The binder covers a largely helical surface on a DUF1409 domain-containing protein from Panicum miliaceum, where nonpolar side chains lie among charged ones. It is a 63-residue minibinder with two helices. Structures and binding effects alike are a prediction model's plausible guesses, not measurements.

Target: MSSFTSDDVRAKLESMRTLLQDDIGRLVEDASPIRRLFNEIKGRIPEEVSENLAYAAYIEHMQIPVSRALRHMADRAQMAKTLEEVDSYKHRAQEVHHRINFLENCRPDIVGAIDRLKRRRAELVKEME

Starting binder: MSRRERRRRLLLELLEAHFEAELAYAAIDVYLDNGPDSGEPIREVVREVRDEYRDMVRRIRRL

In silico complex, binder last:
């Protein structure tokens, strides 16, 4: 029980995670599926989780700027290269948190590996500046 | 506003939407893996996602 999340809450969180992998243009057009799931569970999850999920539940506030940017991408090759870098950020951020979380769960002689990954990430970020 | 500055602004707005989606994704992912004891891991991953976002903001502003 101590680290257990109810099956219903877990299923809804997994659905939200899947929805969040959708194209960003789709997410900002209609976040109601995510917002509905969020409202069903927000009193049943920790505040820190709820605070971060709220960004996605109301991501529609970004609809106009995202639509504008995506239209400009279709018209500009230079902007397409920068957009690939933004998409690369999404993948790197997901990779970082998956690796840190996995290593911290595995235990004991892993602290060194986590530190090396953090340093490697910082090196890559600096090389991109 | 110049064309270059307009392009930078649009890319920054797109990046912000990705940042908001990534915060939610990361919080879900950490919570599903750690359960009730996920507060510290969530704070760590949020910091890392924010740091990557800040680095991308700096790169876009140099365009």
């Amino acid at each position: 029980m101590s680290s257990f999340t109810s099956d219903d809450v877990r299923a809804k969180l997994e659905s939200m995670r899947t929805l969040l992998q959708d194209d960003i243009g789709r997410l900002v057009e209609d976040a109601s599926p995510i917002r509905r799931l969020f409202n069903e569970i927000k009193g049943r999850i920790p505040e820190e989780v709820s605070e971060n999920l709220a960004y996605a539940a109301y991501i529609e506030h970004m609809q106009i700027p995202v639509s504008r940017a995506l239209r400009h991408m279709a018209d500009r090759a230079q902007m397409a290269k920068t957009l690939e870098e933004v998409d690369s950020y999404k993948h790197r951020a997901q990779e970082v948190h998956h690796r840190i979380n996995f290593l911290e769960n595995c235990r004991p002689d892993i602290v060194g590996a986590i530190d090396r990954l953090k340093r490697r990430r910082a090196e890559l970020v600096k090389e991109m500046e | 506003m110049s064309r270059r500055e307009r392009r930078r602004r649009l890319l920054l707005e797109l990046l912000e939407a990705h940042f908001e989606a990534e915060l939610a994704y990361a919080a879900i992912d950490v919570y599903l893996d750690n359960g009730p004891d996920s507060g510290e891991p969530i704070r760590e991953v949020v910091r890392e996602v924010r740091d990557e976002y800040r680095d991308m903001v700096r790169r876009i502003r140099r365009l």

Each design edits the baseline, the best binder so far, and is compared with it. Edited residues belong to the binder, and their contact partners to the target.

## Design 1

Q: Ala17 rests against target Ile24 and Met62, Ala26 touches His97, and Glu48 pairs with Arg121. What does p.Ala17Phe/p.Ala26Leu/p.Glu48His do?

A: Computed binding goes down sharply, and the baseline stays. No reliable complex emerges. Crowding at the alanine sites or loss of the salt bridge could be responsible.

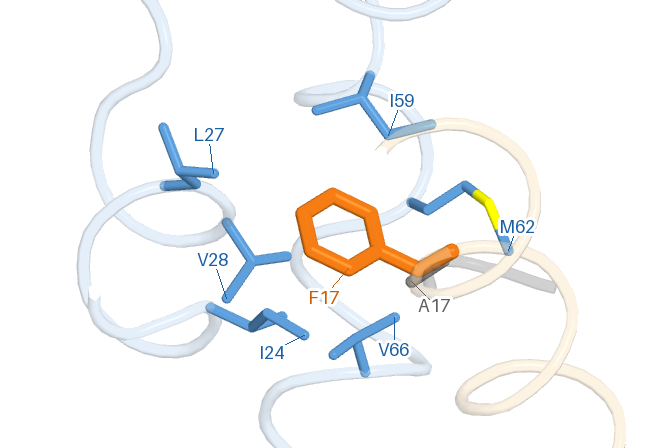
The p.Ala17Phe edit near target Ile24 and Met62, with the old side chain gray, the new orange and target residues blue. Dashes in these pictures mark polar contacts in a single prediction; the discussion ignores those that don't recur across predictions.

## Design 2

Q: Ala24 touches target Leu20 and Leu53, Arg43 pairs with Glu48, and Arg47 sits near the like-charged Lys118. How does p.Ala24Met/p.Arg43Ala/p.Arg47Leu fare?

A: It is predicted to be very harmful and is dropped. The binder cannot be placed confidently. Losing the Arg43 salt bridge may matter, but the three edits cannot be judged separately.

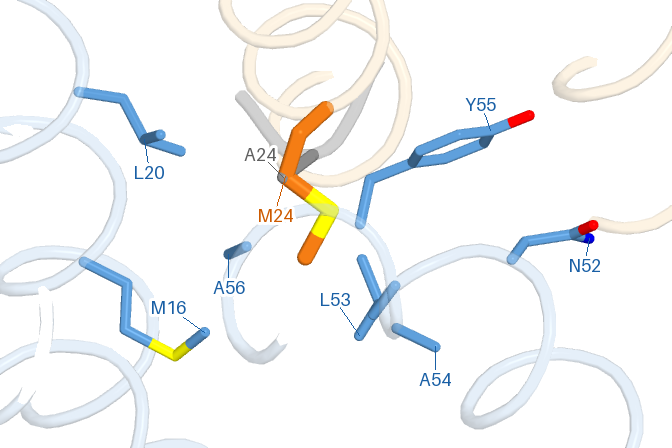
The p.Ala24Met edit near target Leu20 and Leu53.

## Design 3

Q: Glu20 touches target Tyr55 and hydrogen-bonds to His61, Asp29 engages Arg17, His97 and His98, and Asp55 touches Val125. What follows from p.Glu20Lys/p.Asp29Ser/p.Asp55Glu?

A: Computed binding goes up, making this the baseline. Lys20 still meets Tyr55, Ser29 hydrogen-bonds to Arg17, and Glu55 has no lasting partner. These sparser contacts do not explain the gain.

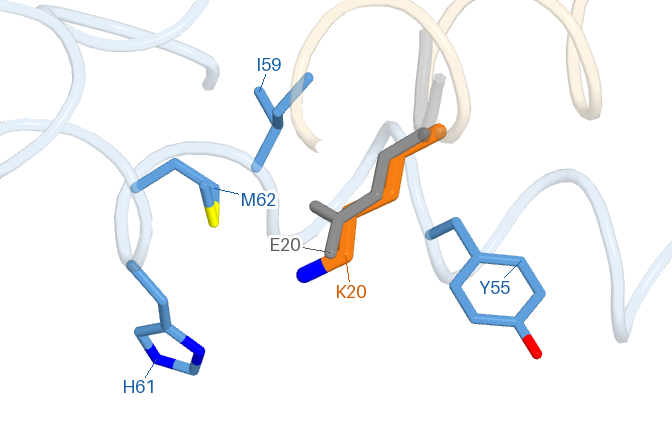
The p.Glu20Lys edit near target Tyr55 and His61.

## Design 4

Q: Tyr25 lies against target Arg17, Leu20 and Gln21, Ala27 against Asn52, and Leu32 against Arg10 and Leu13. What about p.Tyr25Asp/p.Ala27Val/p.Leu32Lys?

A: The set is predicted to be deleterious and is discarded. Val27 adds contacts and Asp25 pairs with Arg17, but Lys32 brings positive charge near that arginine, and binder Ser29 loses its bond to it. The new salt bridge probably cannot replace the ring's broad packing.

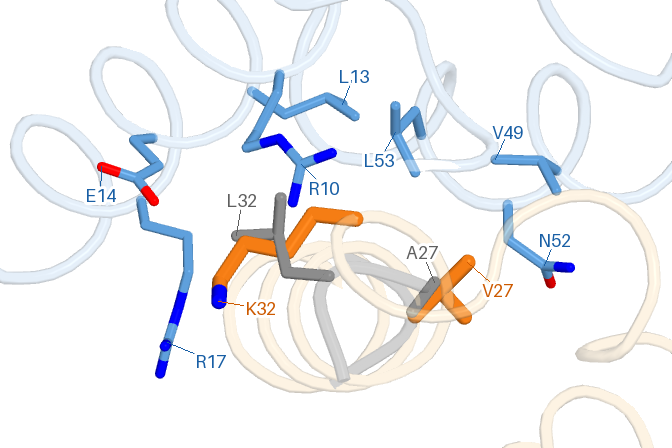
The p.Leu32Lys and p.Ala27Val edits near target Leu13, Arg17 and Leu53.

## Design 5

Q: Glu13 touches target Pro65, Lys20 touches Tyr55, and Leu63 has no regular partner. What comes of p.Glu13Pro/p.Lys20Glu/p.Leu63Arg?

A: It is predicted to be neutral, so the baseline stands. The binder shifts, Pro13 and Glu20 keep the same partners, and Arg63 pairs with Asp109. Lysine and glutamate both have carbon stems that can lie against a ring, so charge may be secondary at binder position 20.

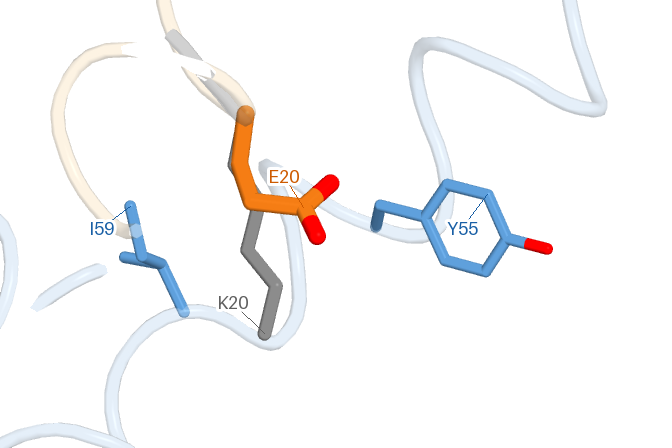
The p.Lys20Glu edit near target Tyr55 and Ile59.

## Design 6

Q: Ala24 faces target Leu20 and Leu53, Ile28 nestles among Leu13, Met16, Arg17 and Leu53, and Leu32 meets Arg10 and Leu13. How does p.Ala24Tyr/p.Ile28Trp/p.Leu32Gln turn out?

A: Computed binding falls steeply, and the edits are abandoned. No trustworthy arrangement is found. Two rigid aromatic side chains may overfill this nonpolar stretch, while glutamine makes its edge more polar.

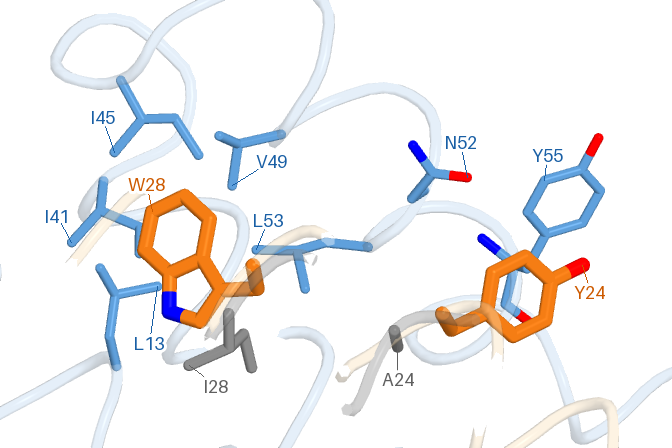
The p.Ile28Trp and p.Ala24Tyr edits near target Leu13, Leu53 and Tyr55.

## Design 7

Q: Ala21 grazes target Leu20, Ile24 and Ile59, while Leu32 touches Arg10 and Leu13. What is the effect of p.Ala21Ser/p.Leu32Tyr?

A: The pair is predicted to be harmful, leaving the baseline in place. Tyr32 keeps the backbone hydrogen bond to Arg10 but loses Leu13. Ser21 makes only faint contact, and its hydroxyl probably suits these nonpolar neighbors poorly.

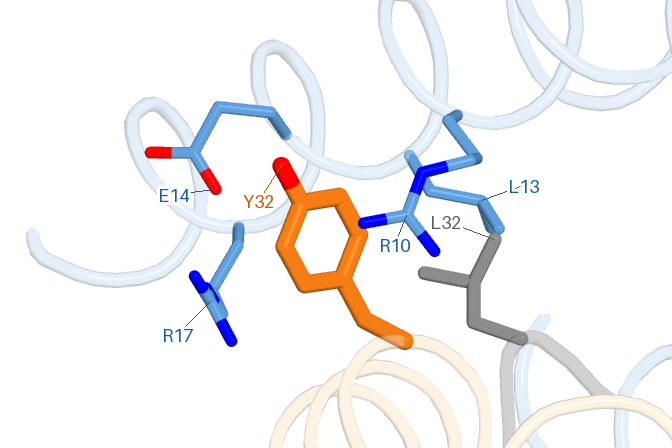
The p.Leu32Tyr edit near target Arg10 and Leu13.

## Design 8

Q: Glu13 touches target Pro65, and Ala24 touches Leu20 and Leu53. Where does p.Glu13Thr/p.Ala24Met lead?

A: It is predicted to be beneficial and becomes the baseline. Thr13 adds Val66, while Met24 extends to Tyr55, Ala56 and Ile59. Flexible methionine likely fills space that alanine leaves empty, though either edit may contribute. The same methionine appears in design 2, which suggests the trouble there involves the arginine edits.

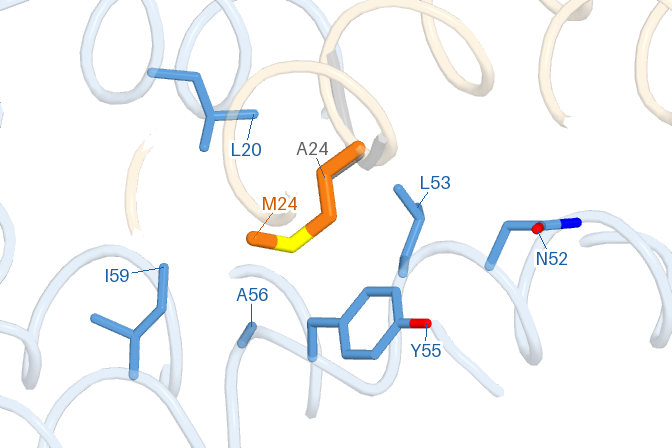
The p.Ala24Met edit among target Leu20, Leu53, Tyr55, Ala56 and Ile59.

## Design 9

Q: Val30 brushes target Asn101, Glu44 pairs with Lys118, and Arg59 skims Glu85, Met128 and Glu129. What does p.Val30Ile/p.Glu44Val/p.Arg59Lys bring?

A: Computed binding holds about level, and the baseline is kept. Ile30 remains marginal, Lys59 has no steady partner, and Val44 meets Ile100. New nonpolar contact may offset the lost salt bridge.

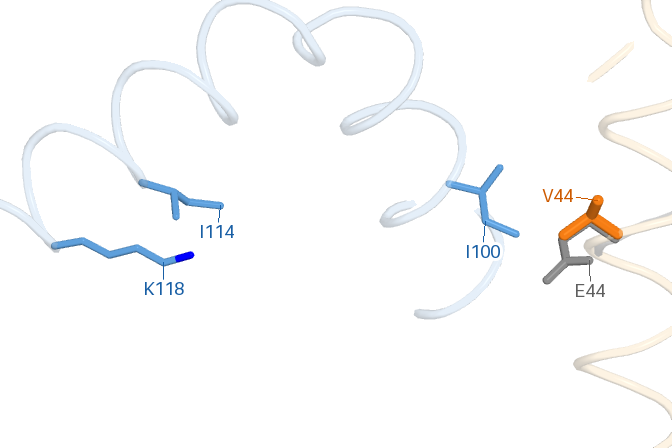
The p.Glu44Val edit near target Ile100 and Lys118.

## Design 10

Q: Ser38 lightly touches target Val49, Gly39 grazes Glu48, and Arg59 skims Glu85, Met128 and Glu129. How does p.Ser38Asp/p.Gly39Val/p.Arg59Met compare?

A: The edits are predicted to be harmless but bring no gain, and are not kept. Asp38 lacks a stable contact, Val39 meets Glu48, and Met59 reaches Tyr89. These positions seem peripheral.

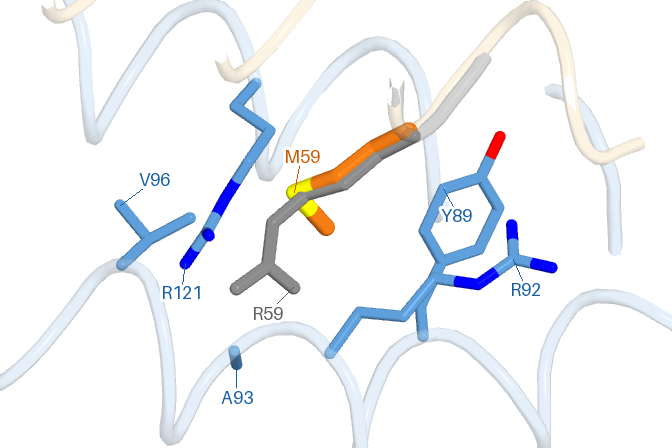
The p.Arg59Met edit near target Tyr89 and Arg92.

## Design 11

Q: Glu22 hydrogen-bonds to target Gln94, Leu32 touches Arg10, Leu13 and Glu14, and Glu55 touches Val125 near the like-charged Glu129. What happens with p.Glu22Pro/p.Leu32Val/p.Glu55Asp?

A: This is predicted to be strongly deleterious and is set aside. No dependable complex appears. Proline may disrupt the middle of the binder's first helix, and valine has less reach than leucine.

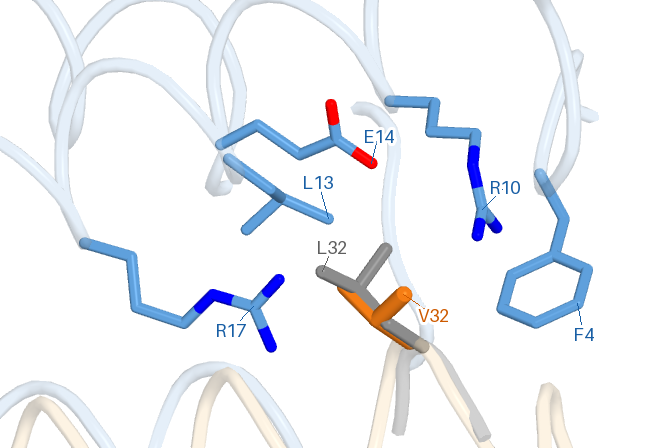
The p.Leu32Val edit near target Arg10, Leu13 and Glu14.

## Design 12

Q: Leu23 leans on target Tyr55, and Leu32 on Arg10, Leu13 and Glu14. What results from p.Leu23Met/p.Leu32Tyr?

A: Down goes computed binding, so the baseline remains. Met23 keeps Tyr55, while Tyr32 meets Leu13 and Arg17 but loses Arg10 and its backbone hydrogen bond. In both designs that carry it, this tyrosine holds only one of Arg10 and Leu13, hinting that leucine's shape fits better.

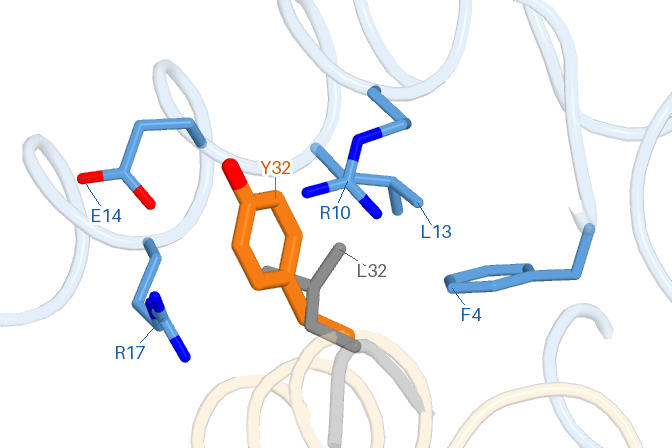
The p.Leu32Tyr edit near target Arg10, Leu13 and Arg17.

## Design 13

Q: Tyr25 covers target Arg17, Leu20 and Gln21, hydrogen-bonding to the last, and Asp33 bonds to Asn101. What does p.Tyr25Phe/p.Asp33Glu do?

A: It is predicted to be very harmful and is not adopted. The binder shifts. Phe25 keeps the ring contacts and adds His97, and Glu33 touches Glu104, but both hydrogen bonds vanish. They may help hold the helix in position.

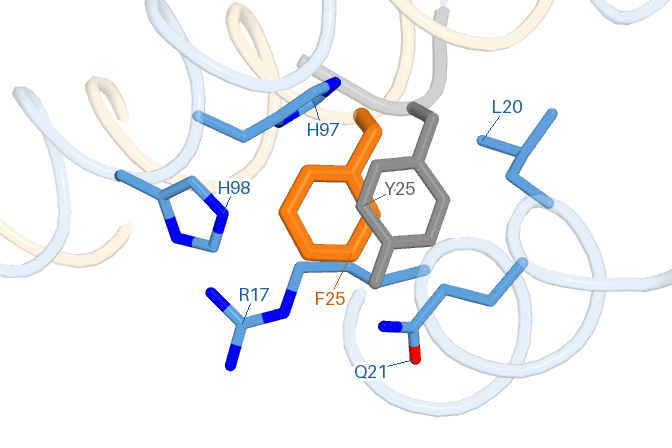
The p.Tyr25Phe edit near target Arg17, Leu20 and Gln21.

## Design 14

Q: Arg7 grazes target Asp75, Glu22 bonds to Gln94, and Met24 spans Leu20, Leu53, Tyr55, Ala56 and Ile59. How does p.Arg7Val/p.Glu22Val/p.Met24Ser fare?

A: Computed binding drops a long way, and the baseline holds. In a shifted complex, Val7 touches Arg76 and Val22 loses Gln94. Ser24 hydrogen-bonds to the backbone of Asn52 and Ala56 but no longer reaches Tyr55 or Ile59, probably leaving the nonpolar patch underfilled.

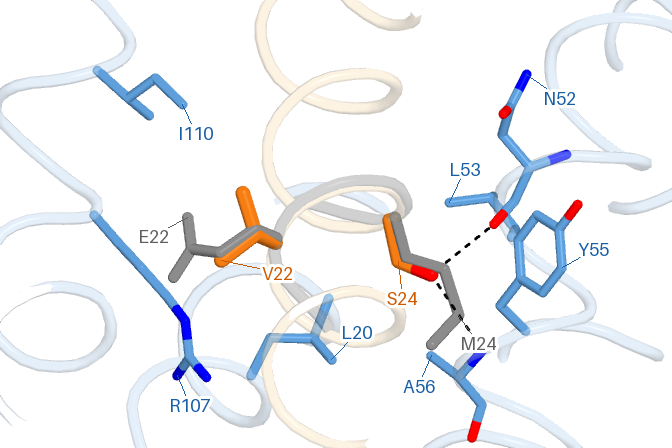
The p.Met24Ser and p.Glu22Val edits with target Leu53, Ala56, Arg107 and Ile110.

## Design 15

Q: Leu15 touches target Val86, Gly35 brushes Phe4, and Ile42 brushes Val49 and Asn52. What follows from p.Leu15Phe/p.Gly35Val/p.Ile42His?

A: The trio is predicted to be highly deleterious and is dropped. The binder's placement becomes uncertain. The old contacts are too light to explain this, though the loop between its helices may need glycine's flexibility.

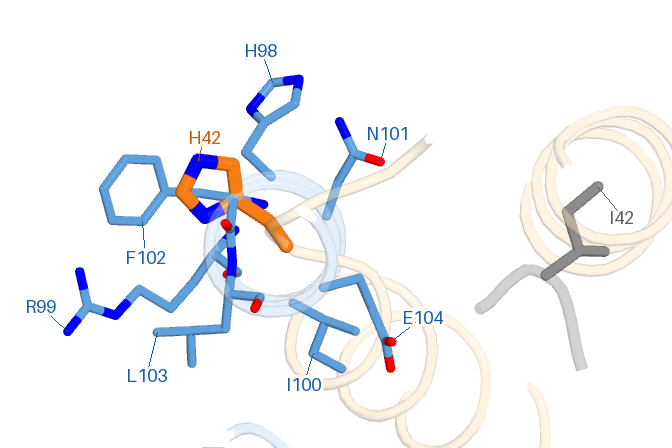
The p.Ile42His edit with target Ile100, Asn101 and Glu104.

## Design 16

Q: Leu14 sits against target Leu70 and Met73, Ser38 grazes Val49, and Met56 touches Glu85 and Tyr89. What comes of p.Leu14Trp/p.Ser38Val/p.Met56Ile?

A: Computed binding goes down markedly, so nothing carries forward. Trp14 meets Ile24 and Leu83 instead, Val38 touches Val49, and Ile56 loses its partners. The binder moves and its Arg43 loses packing with target Glu48, perhaps because tryptophan is too bulky for leucine's place.

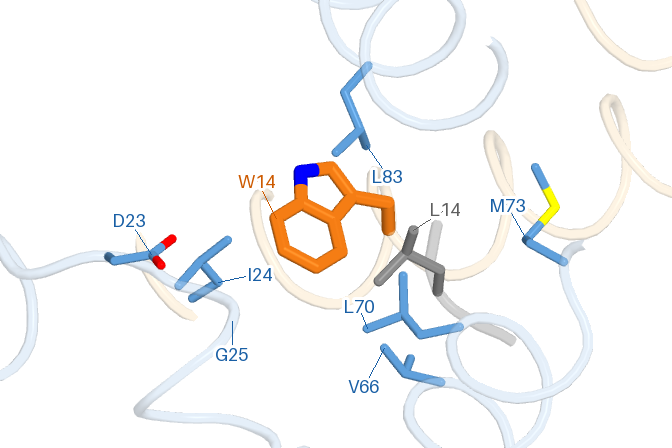
The p.Leu14Trp edit near target Ile24, Leu70, Met73 and Leu83.

## Design 17

Q: Leu10 touches target Ala69, Leu15 touches Val86, and Ala21 skims Leu20, Ile24 and Leu27. What about p.Leu10Asp/p.Leu15Ala/p.Ala21Val?

A: It is predicted to be helpful and takes over as the baseline. The binder resettles, with Asp10 hydrogen-bonding to His72 and pairing with Arg76, Val21 pressing against Leu20 and Ile24, and Ala15 making no steady contact. Complementary charge and fuller nonpolar packing may both contribute.

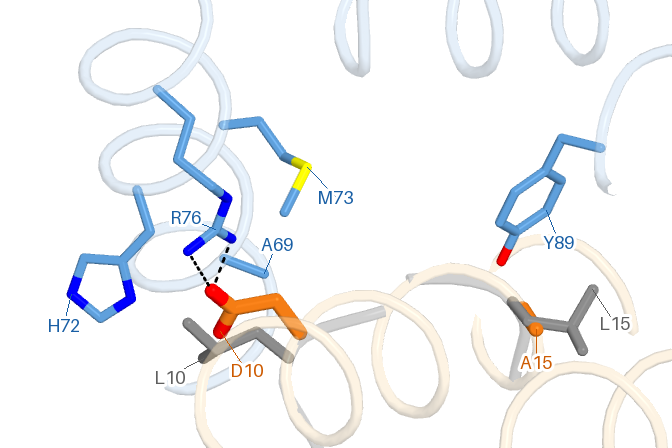
The p.Leu10Asp and p.Leu15Ala edits with target His72, Arg76 and Tyr89.

## Design 18

Q: Val45, Ile60 and Leu63 have no consistent target partners. What is the effect of p.Val45Ile/p.Ile60Leu/p.Leu63Phe?

A: The set is predicted to be harmful, and the baseline stays. Ile45 reaches Ile110, while Leu60 and Phe63 meet Val125 and Met128. However, the binder shifts, its Asp10 trades Arg76 for Arg68, and its Thr13 loses Val66. New contacts on the second helix may come at the first helix's expense.

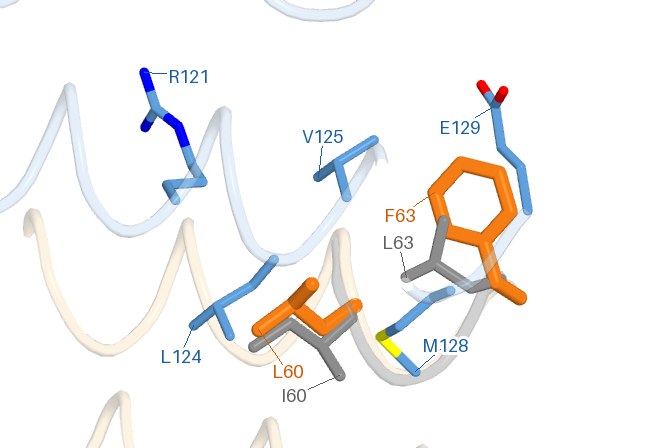
The p.Leu63Phe and p.Ile60Leu edits near target Val125 and Met128.

## What the target wants

Design 17 is the overall best, with a confidently modelled interface and computed binding far above the start. It carries p.Leu10Asp/p.Glu13Thr/p.Leu15Ala/p.Glu20Lys/p.Ala21Val/p.Ala24Met/p.Asp29Ser/p.Asp55Glu.

Final binder: MSRRERRRRDLLTLAEAHFKVELMYAAISVYLDNGPDSGEPIREVVREVRDEYREMVRRIRRL

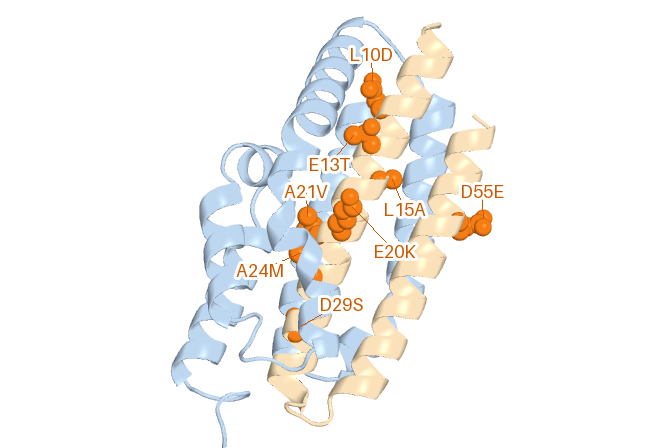
The whole final complex, with the target pale blue, the binder pale orange and side chains that differ from the start as orange spheres.

The predictions favor an interface carried mainly by the binder's first helix, though edits always come in groups and each position's role is inferred. Nonpolar side chains of moderate size suit its core: Leu14 against target Leu70 and Met73, Val21 against Leu20 and Ile24, Met24 across Leu20, Leu53, Tyr55 and Ala56, Ile28 against Leu13 and Met16, and Leu32 against Arg10 and Leu13.

Around that core, they favor polar groups with matching partners: binder Asp10 with target His72 and Arg76, Tyr25 with Gln21, Ser29 with Arg17, and second-helix Arg43 with Glu48. Small Thr13 suits target Pro65 and Val66, while binder positions 20 and 59 appear tolerant.

The predictions argue against bulky aromatics at binder positions 14, 24, 28 and 32, serine at 21 or 24, removing the hydroxyl of Tyr25, and proline at 22. Extra contacts near the binder's C-terminus bring no computed gain.